Side-chain swaps in a minibinder against an ImmA/IrrE family metallo-endopeptidase

The target is an ImmA/IrrE family metallo-endopeptidase from Oscillospiraceae.

Target sequence: MFIDRIYDFTQKTIRKARTADPYELAEQLGITVKYKSFGDLKGTYFISKRQPFIILNDTLDEVMERVVLAHEIGHHQLHRHIAVGNFQEFGYFDMTSKPEKEANLFAANFLITDEDVISLAEEQYTSEQTACMLKIPHQLLLIKMEDMNKRGYGFNLFYVPRGDFLGR

Starting binder sequence: SEELLRKIISYARSNGDEEKVIELVEELAEEDPELSAEVEKQVKEDDGDEDYFISLVIAVVSFQYRLQRR

Folding the sequences together gives this model.
Amino acid sequence: MFIDRIYDFTQKTIRKARTADPYELAEQLGITVKYKSFGDLKGTYFISKRQPFIILNDTLDEVMERVVLAHEIGHHQLHRHIAVGNFQEFGYFDMTSKPEKEANLFAANFLITDEDVISLAEEQYTSEQTACMLKIPHQLLLIKMEDMNKRGYGFNLFYVPRGDFLGR
Amino acid sequence: SEELLRKIISYARSNGDEEKVIELVEELAEEDPELSAEVEKQVKEDDGDEDYFISLVIAVVSFQYRLQRR
């Protein structure tokens, strides 16, 4: 119903945790973070015996590792409450990439503030330059800016954000 | 099937029944030699350092990722 429920939820998460560092947030949430080499897959989230786990590919560079971690925390925050008995919310009838888009939006809003985007746009940097200066993938910045537009900003986006830029 | 894989992954992300997830993965692997091979590879790579359930989840997610790239 609401256009950007995830933005507001992400802001609440940051305020409650008093951090925008995904490593600190994972620790506060009690998530076990492990590193393994597993091909081109960047990371995954699951629960085992009531313990949340995030596995990160140990081949990721620092920038991508932060993004993948925030994305998997997004699954922890948004997708634990898909009850086993709720087939519609569990994705049984909806085989789209909706949960991955939601986790990407959580990561974008967690790692990038509206002010970061506004201040660099006021200095006339391109979105590509802005992503470089913020040390984030360009596609994640485009996801953020598209969401800002849904909340009333007027960015001219000539690129369509890829929902699958993390390979998921 | 890809739909069953997505369902298994969704179960693993909820506080669901690990035994049910294991059952579904093993049933699917009986019908899919590539998934069976991925499971065997992951179990061997983990060499007892991980619970079997964790090895299976990693194998299933890795397998789904490879299918999406075909």
């Amino acid at each position: 119903m609401f256009i950007d429920r995830i933005y507001d939820f992400t802001q609440k998460t940051i305020r409650k945790a008093r951090t925008a560092d995904p490593y600190e947030l994972a620790e506060q949430l009690g998530i076990t973070v492990k590193y393994k080499s597993f091909g081109d897959l960047k990371g995954t989230y699951f629960i085992s015996k009531r313990q949340p786990f995030i596995i990160l590919n140990d081949t990721l560079d620092e920038v991508m590792e932060r993004v993948v971690l925030a994305h998997e925390i997004g699954h922890h925050q948004l997708h634990r409450h898909i009850a086993v008995g709720n087939f519609q919310e569990f994705g049984y009838f909806d085989m789209t990439s909706k949960p991955e888009k939601e986790a990407n939006l959580f990561a974008a809003n967690f790692l990038i503030t509206d002010e970061d985007v506004i201040s660099l746009a006021e200095e006339q940097y391109t979105s590509e330059q802005t992503a470089c200066m913020l040390k984030i993938p360009h596609q994640l910045l485009l996801i953020k800016m598209e969401d800002m537009n849904k909340r009333g900003y007027g960015f001219n986006l000539f690129y369509v954000p890829r929902g699958d830029f993390l390979g998921r | 099937s890809e739909e069953l894989l997505r369902k298994i992954i969704s179960y693993a992300r909820s506080n669901g029944d690990e035994e049910k997830v294991i059952e579904l993965v093993e049933e699917l692997a009986e019908e899919d030699p590539e998934l069976s091979a991925e499971v065997e590879k992951q179990v061997k790579e983990d060499d007892g350092d991980e619970d079997y359930f964790i090895s299976l989840v990693i194998a299933v997610v890795s397998f789904q990722y490879r299918l999406q790239r075909r």

All structures here, and every verdict on whether a swap helps, harms or maintains binding, come from computation rather than measurement.

1. Binding under Glu3Gln/Tyr11His/Ala12Gly is predicted to be impaired. In the binder's first helix, position 11 trades target Phe90 for Val84, and the pose shifts. Gly12 keeps the backbone hydrogen bond to target Ile47, though glycine may loosen the helix. Position 3 has no lasting contact either way.

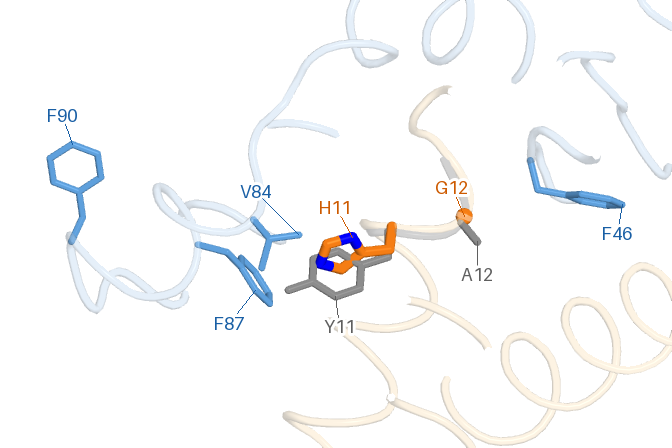
Ala12Gly and Tyr11His near target Phe46, Val84 and Phe90, with old side chains gray, new ones orange and target residues blue. The close-ups each come from a single predicted structure, whose polar contacts are dashed; the discussion ignores those that don't recur across predictions.

2. The Gln42Met/Tyr65Phe/Gln68Leu candidate is a weaker predicted binder than the incumbent, still the starting design. It cannot be placed reliably. Tyr65, in the fourth helix, had rested against target Asp40, Leu41 and Gly167, while both glutamines only grazed the target. Every swap removes a polar group, and none can be blamed individually.

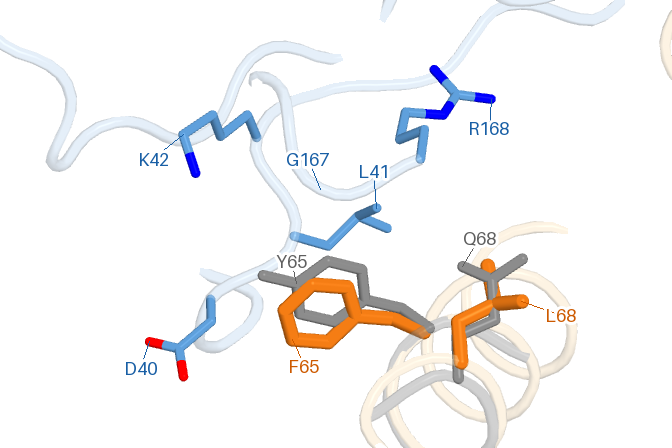
Tyr65Phe and Gln68Leu, laid onto the earlier pose, near target Asp40, Leu41, Gly167 and Arg168.

3. In the Ile54Leu variant, the modelled interaction is weakened, and no dependable pose emerges. Binder Ile54, in the fourth helix, had nestled against target Phe46 and Phe53. Leucine is similarly hydrophobic but branches farther out, so shape probably matters here.

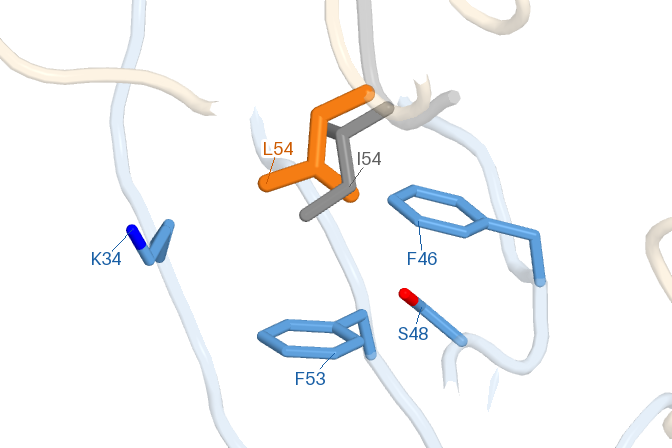
Ile54Leu beside target Phe46 and Phe53.

4. Effect on affinity of Glu3His/Arg69Asn: essentially none expected. Position 3 stays clear of the target, and Asn69, at the binder's tail, brushes target Gly167 much as arginine did. The incumbent stands.

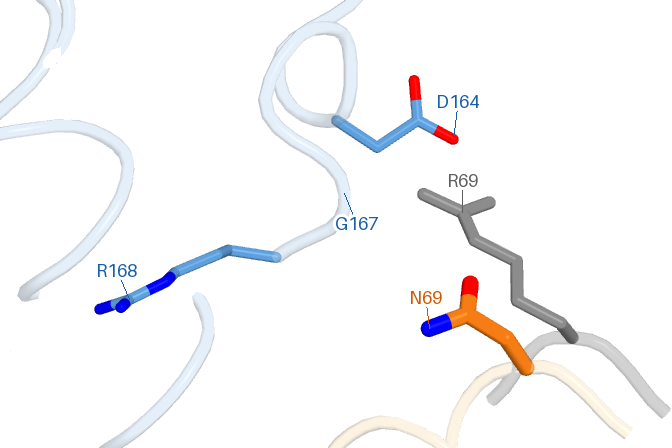
Arg69Asn near target Asp164, Gly167 and Arg168.

5. Binding under Tyr11Val/Gln42Tyr/Glu50Trp is predicted to suffer, and the placement becomes uncertain. Tryptophan cannot make the salt bridges that joined the binder's loop residue Glu50 to target Lys34 and Lys36. Valine removes the ring that met target Phe90, and tyrosine adds bulk near target Lys36. Any of these could contribute.

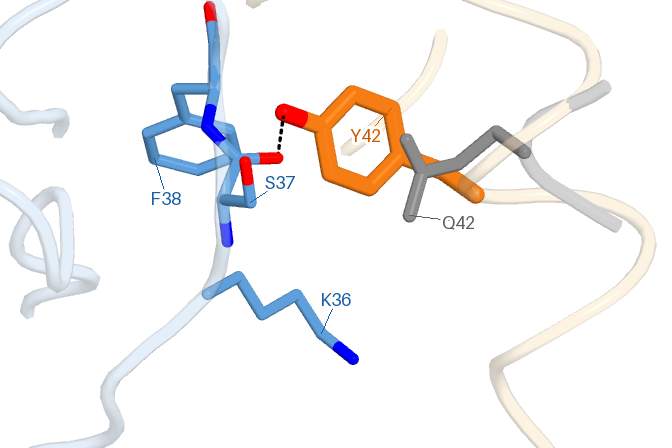
Gln42Tyr near target Lys36, Ser37 and Phe38.

6. The Glu18Asn/Asp46Tyr candidate is a poorer predicted binder than the incumbent and finds no convincing pose. Binder Glu18, in the second helix, had hydrogen-bonded to target Ser48 and the Lys49 backbone, and binder Asp46 had paired with target Lys36. Removing acids beside these lysines plausibly costs attraction.

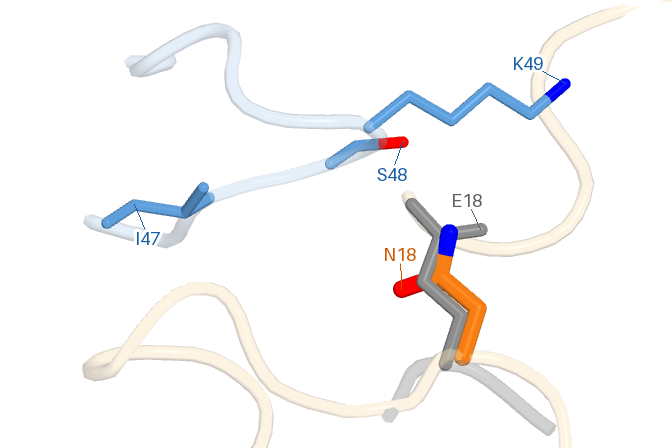
Glu18Asn, laid onto the earlier pose, near target Ile47, Ser48 and Lys49.

7. In the Tyr11Ala/Arg13Ser/Ile54Phe variant, the computed interaction is weakened, with no trustworthy placement. Binder Arg13 had lain against target Tyr45 and His75 and formed a salt bridge with Glu100, which serine cannot replace. The lost ring at position 11 and the extra bulk at 54 may add to the cost.

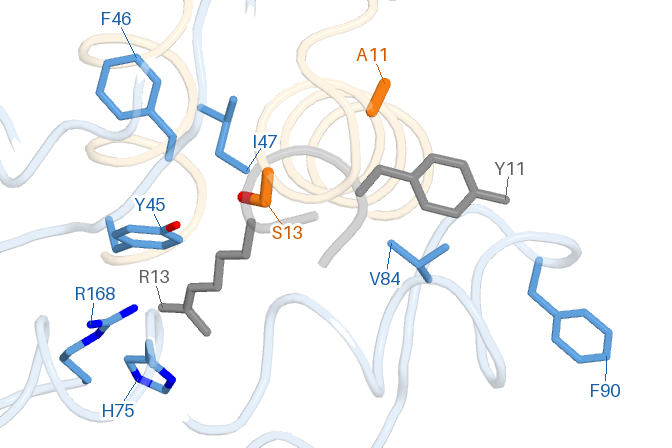
Arg13Ser and Tyr11Ala near target Tyr45, His75, Val84 and Phe90.

8. Predicted effect on affinity of Tyr11Phe/Glu50Leu/Ser62Gly: detrimental. The pose is unresolved. Phenylalanine retains the ring at position 11, but leucine cannot form salt bridges with target Lys34 and Lys36, and glycine may destabilize the fourth helix. Their separate effects are unknown.

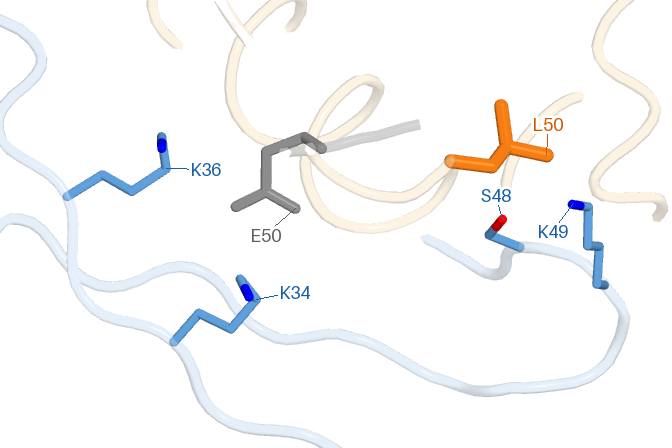
Glu50Leu, laid onto the earlier pose, near target Lys34 and Lys36.

9. Binding under Ile58Tyr/Arg69Asn is expected to be impaired, and the model settles on no clear arrangement. Since Asn69 was tolerated in candidate 4, suspicion falls on Tyr58, whose ring may be too large for the spot isoleucine filled against target Lys36.

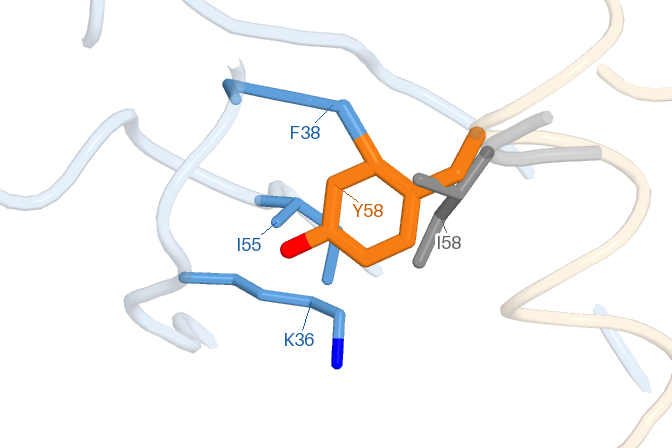
Ile58Tyr near target Lys36, Phe38 and Ile55.

10. The Val61Ser candidate is a stronger predicted binder than the incumbent and replaces it. Valine, in the fourth helix, had leaned on target Leu41, whereas serine hydrogen-bonds to target Thr44. Satisfying that hydroxyl apparently outweighs the lost hydrophobic contact.

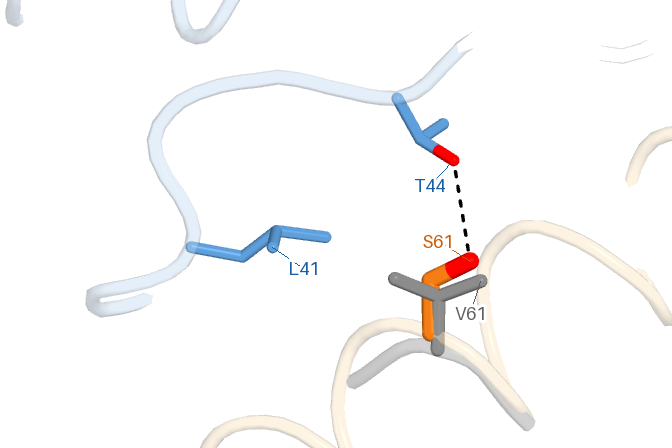
Val61Ser beside target Leu41 and Thr44.

11. In the Ser62Gln/Arg69Asn variant, the modelled interaction is greatly strengthened, and both swaps are carried forward. Ser62 had only skimmed the target, but the longer glutamine lies against target Phe38 and hydrogen-bonds to its backbone. Asn69 now bonds to the backbone of target Gly167, and binder Tyr11 gains contact with target Ile82. Amides suit exposed loop backbone, though neither swap is tested alone.

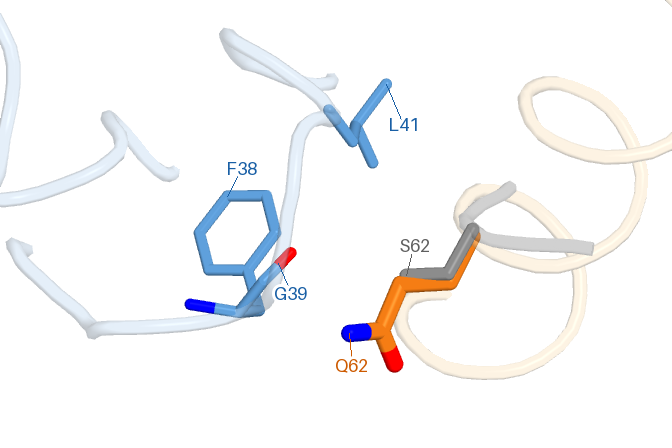
Ser62Gln beside target Phe38, Gly39 and Leu41.

12. Predicted effect on affinity of Ala12Leu: strongly detrimental. Leucine keeps the backbone bond to target Ile47 and adds contact with target Phe46. However, binder Gln62 loses its hydrogen bond to target Phe38, and binder Tyr11 leaves target Ile82. The larger side chain seems to push the binder out of alignment.

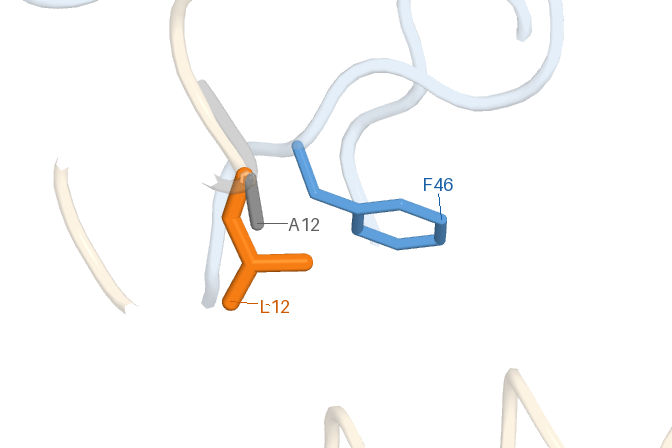
Ala12Leu beside target Phe46.

13. Binding under Ser14Ile is predicted to be severely impaired. Serine, in the loop after the first helix, had touched target Ile82. Isoleucine meets target Phe93 instead, and binder Tyr11 also loses Ile82. A bulkier, wholly nonpolar side chain probably fits this corner badly.

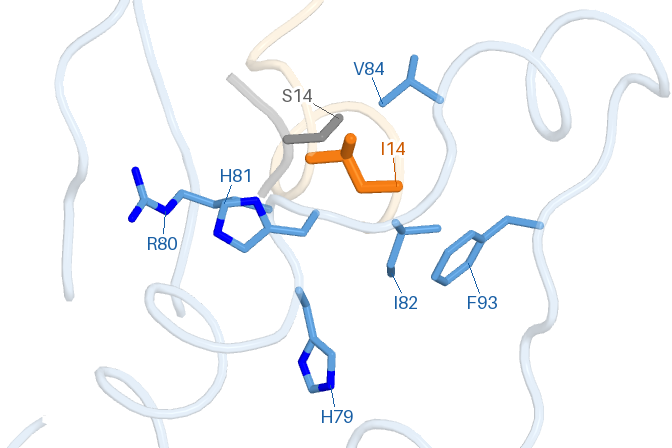
Ser14Ile near target Ile82 and Phe93.

14. The Ser14Thr/Glu50His/Ile54Ala candidate is a stronger predicted binder than the incumbent and takes its place. Threonine keeps a hydroxyl and extends the contact from target Ile82 to Arg80 and His81, while binder Asn15 settles against target Ile47 and Arg50. His50 gives up a salt bridge to target Lys34 and rests against Lys36. Ala54 retains target Phe46 but releases target Phe53. The snugger loop may explain the gain, but no swap is isolated.

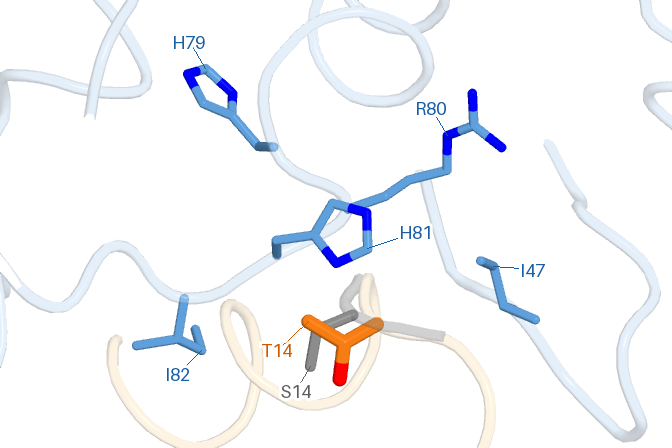
Ser14Thr beside target Arg80, His81 and Ile82.

15. In the Glu18Lys/Val57Phe variant, the computed interaction is greatly weakened, and no credible pose remains. Lysine puts a positive charge where glutamate had bonded to the backbone of target Lys49. Phenylalanine may crowd target Phe46, which valine already touched. Either could be responsible.

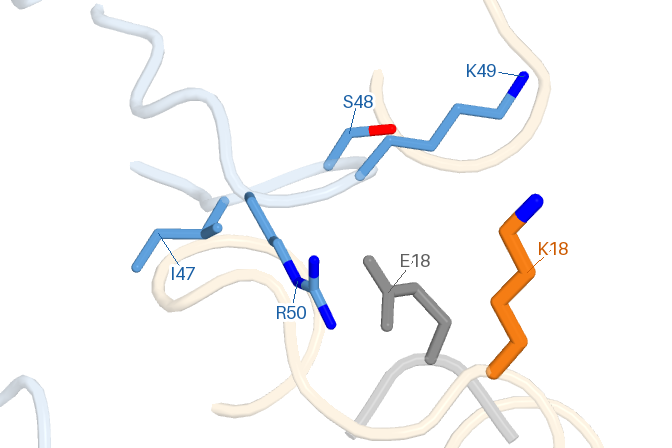
Glu18Lys, laid onto the earlier pose, near target Ser48, Lys49 and Arg50.

16. Predicted effect on affinity of Arg6Ser/Arg13Lys: strongly detrimental. Lys13 preserves the salt bridge to target Glu100 and the contact with Tyr45, but loses His75, to which arginine had hydrogen-bonded. Binder Thr14 also slips off target Arg80 and His81. Since Arg6 was only marginally engaged, the missing guanidinium at 13 is the likelier cause.

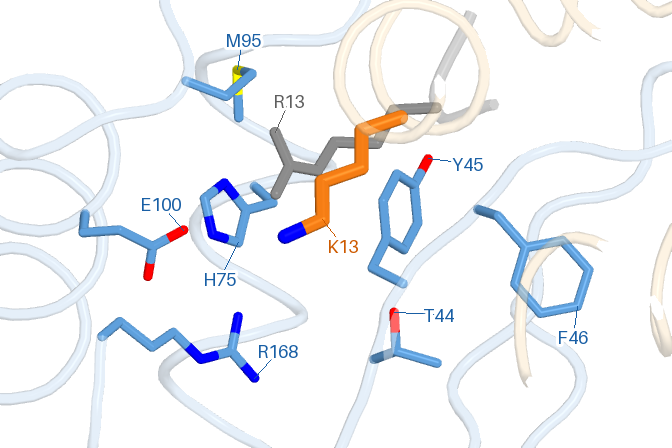
Arg13Lys near target Tyr45, His75, Met95 and Glu100.

17. Binding under Glu18Met/Asp51Thr is expected to be severely impaired. Methionine touches target Lys49 but forfeits the hydrogen bond to its backbone, and Thr51 loses a faint contact with target Ser48. Binder Asp46 and Ile58 both disengage from target Lys36. Again, removing acids near target lysines may be costly.

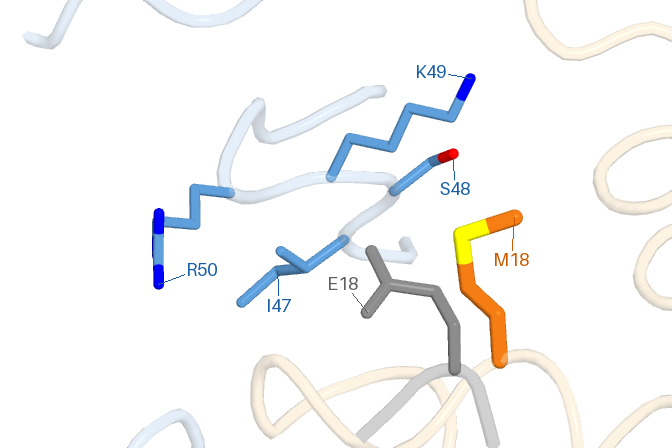
Glu18Met near target Ser48, Lys49 and Arg50.

18. The Ala12Ile/Phe53Tyr/Gln62Asn candidate is a far weaker predicted binder than the incumbent. The shorter Asn62 still bonds to the backbone of target Phe38 but no longer lies against Phe38 or Leu41. Tyr53 keeps target Ser48, and Ile12 keeps its backbone bond to target Ile47. The pose shifts, and binder Arg13 leaves target Tyr45. Bulk at position 12 is a suspect, as in candidate 12.

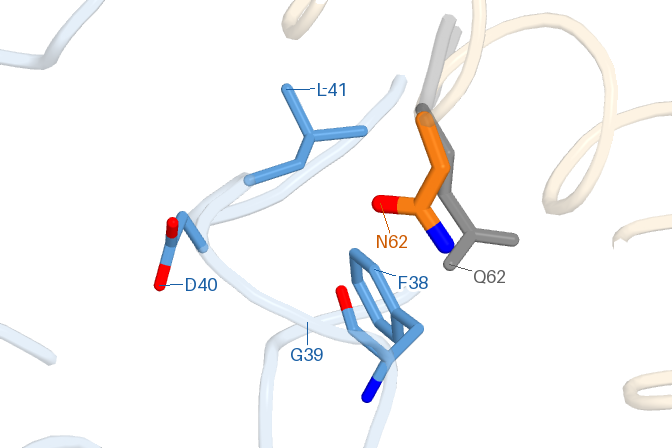
Gln62Asn near target Phe38, Gly39 and Leu41.

The best design is candidate 14, which carries Ser14Thr/Glu50His/Ile54Ala/Val61Ser/Ser62Gln/Arg69Asn. It is predicted to bind far better than the starting design, through a confidently modelled interface.

Final binder sequence: SEELLRKIISYARTNGDEEKVIELVEELAEEDPELSAEVEKQVKEDDGDHDYFASLVIAVSQFQYRLQNR

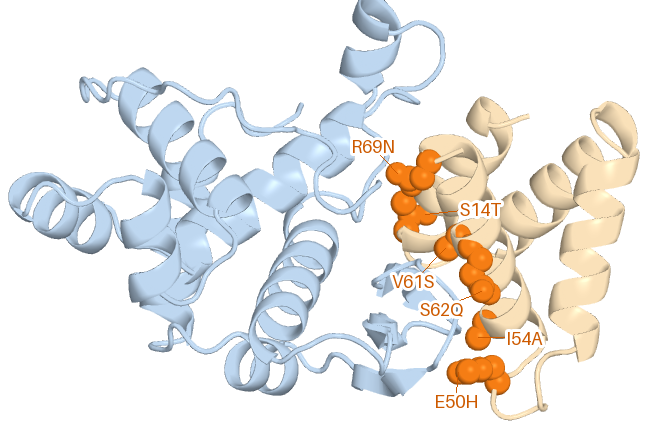
The final complex, with the target pale blue, the binder pale orange and the side chains that differ from the start as orange spheres.

Around the end of the binder's first helix, the predictions favor alanine at 12, backbone-bonded to target Ile47, and arginine at 13, engaging target Tyr45, His75 and Glu100. They favor a small hydroxyl-bearing residue at 14 beside target Ile82, which Tyr11 also touches. Acids at binder positions 18 and 46 suit the backbone of target Lys49 and the charge of Lys36, whereas the acid at 50 can be dispensable.

Along the fourth helix, the predictions favor compact nonpolar side chains at 54 and 57 against target Phe46, and isoleucine at 58 against target Lys36. Polar groups serve farther along: serine at 61 for target Thr44, glutamine at 62 for the Phe38 backbone, and asparagine at 69 for the Gly167 backbone, with Tyr65 covering target Asp40 and Leu41.

The clearest things to avoid are leucine at 12 or 54 and isoleucine at 14, each unfavorable on its own. Evidence from combined swaps also argues, less firmly, against aromatic rings at 54, 57 or 58 and against replacing Arg13 or Glu18.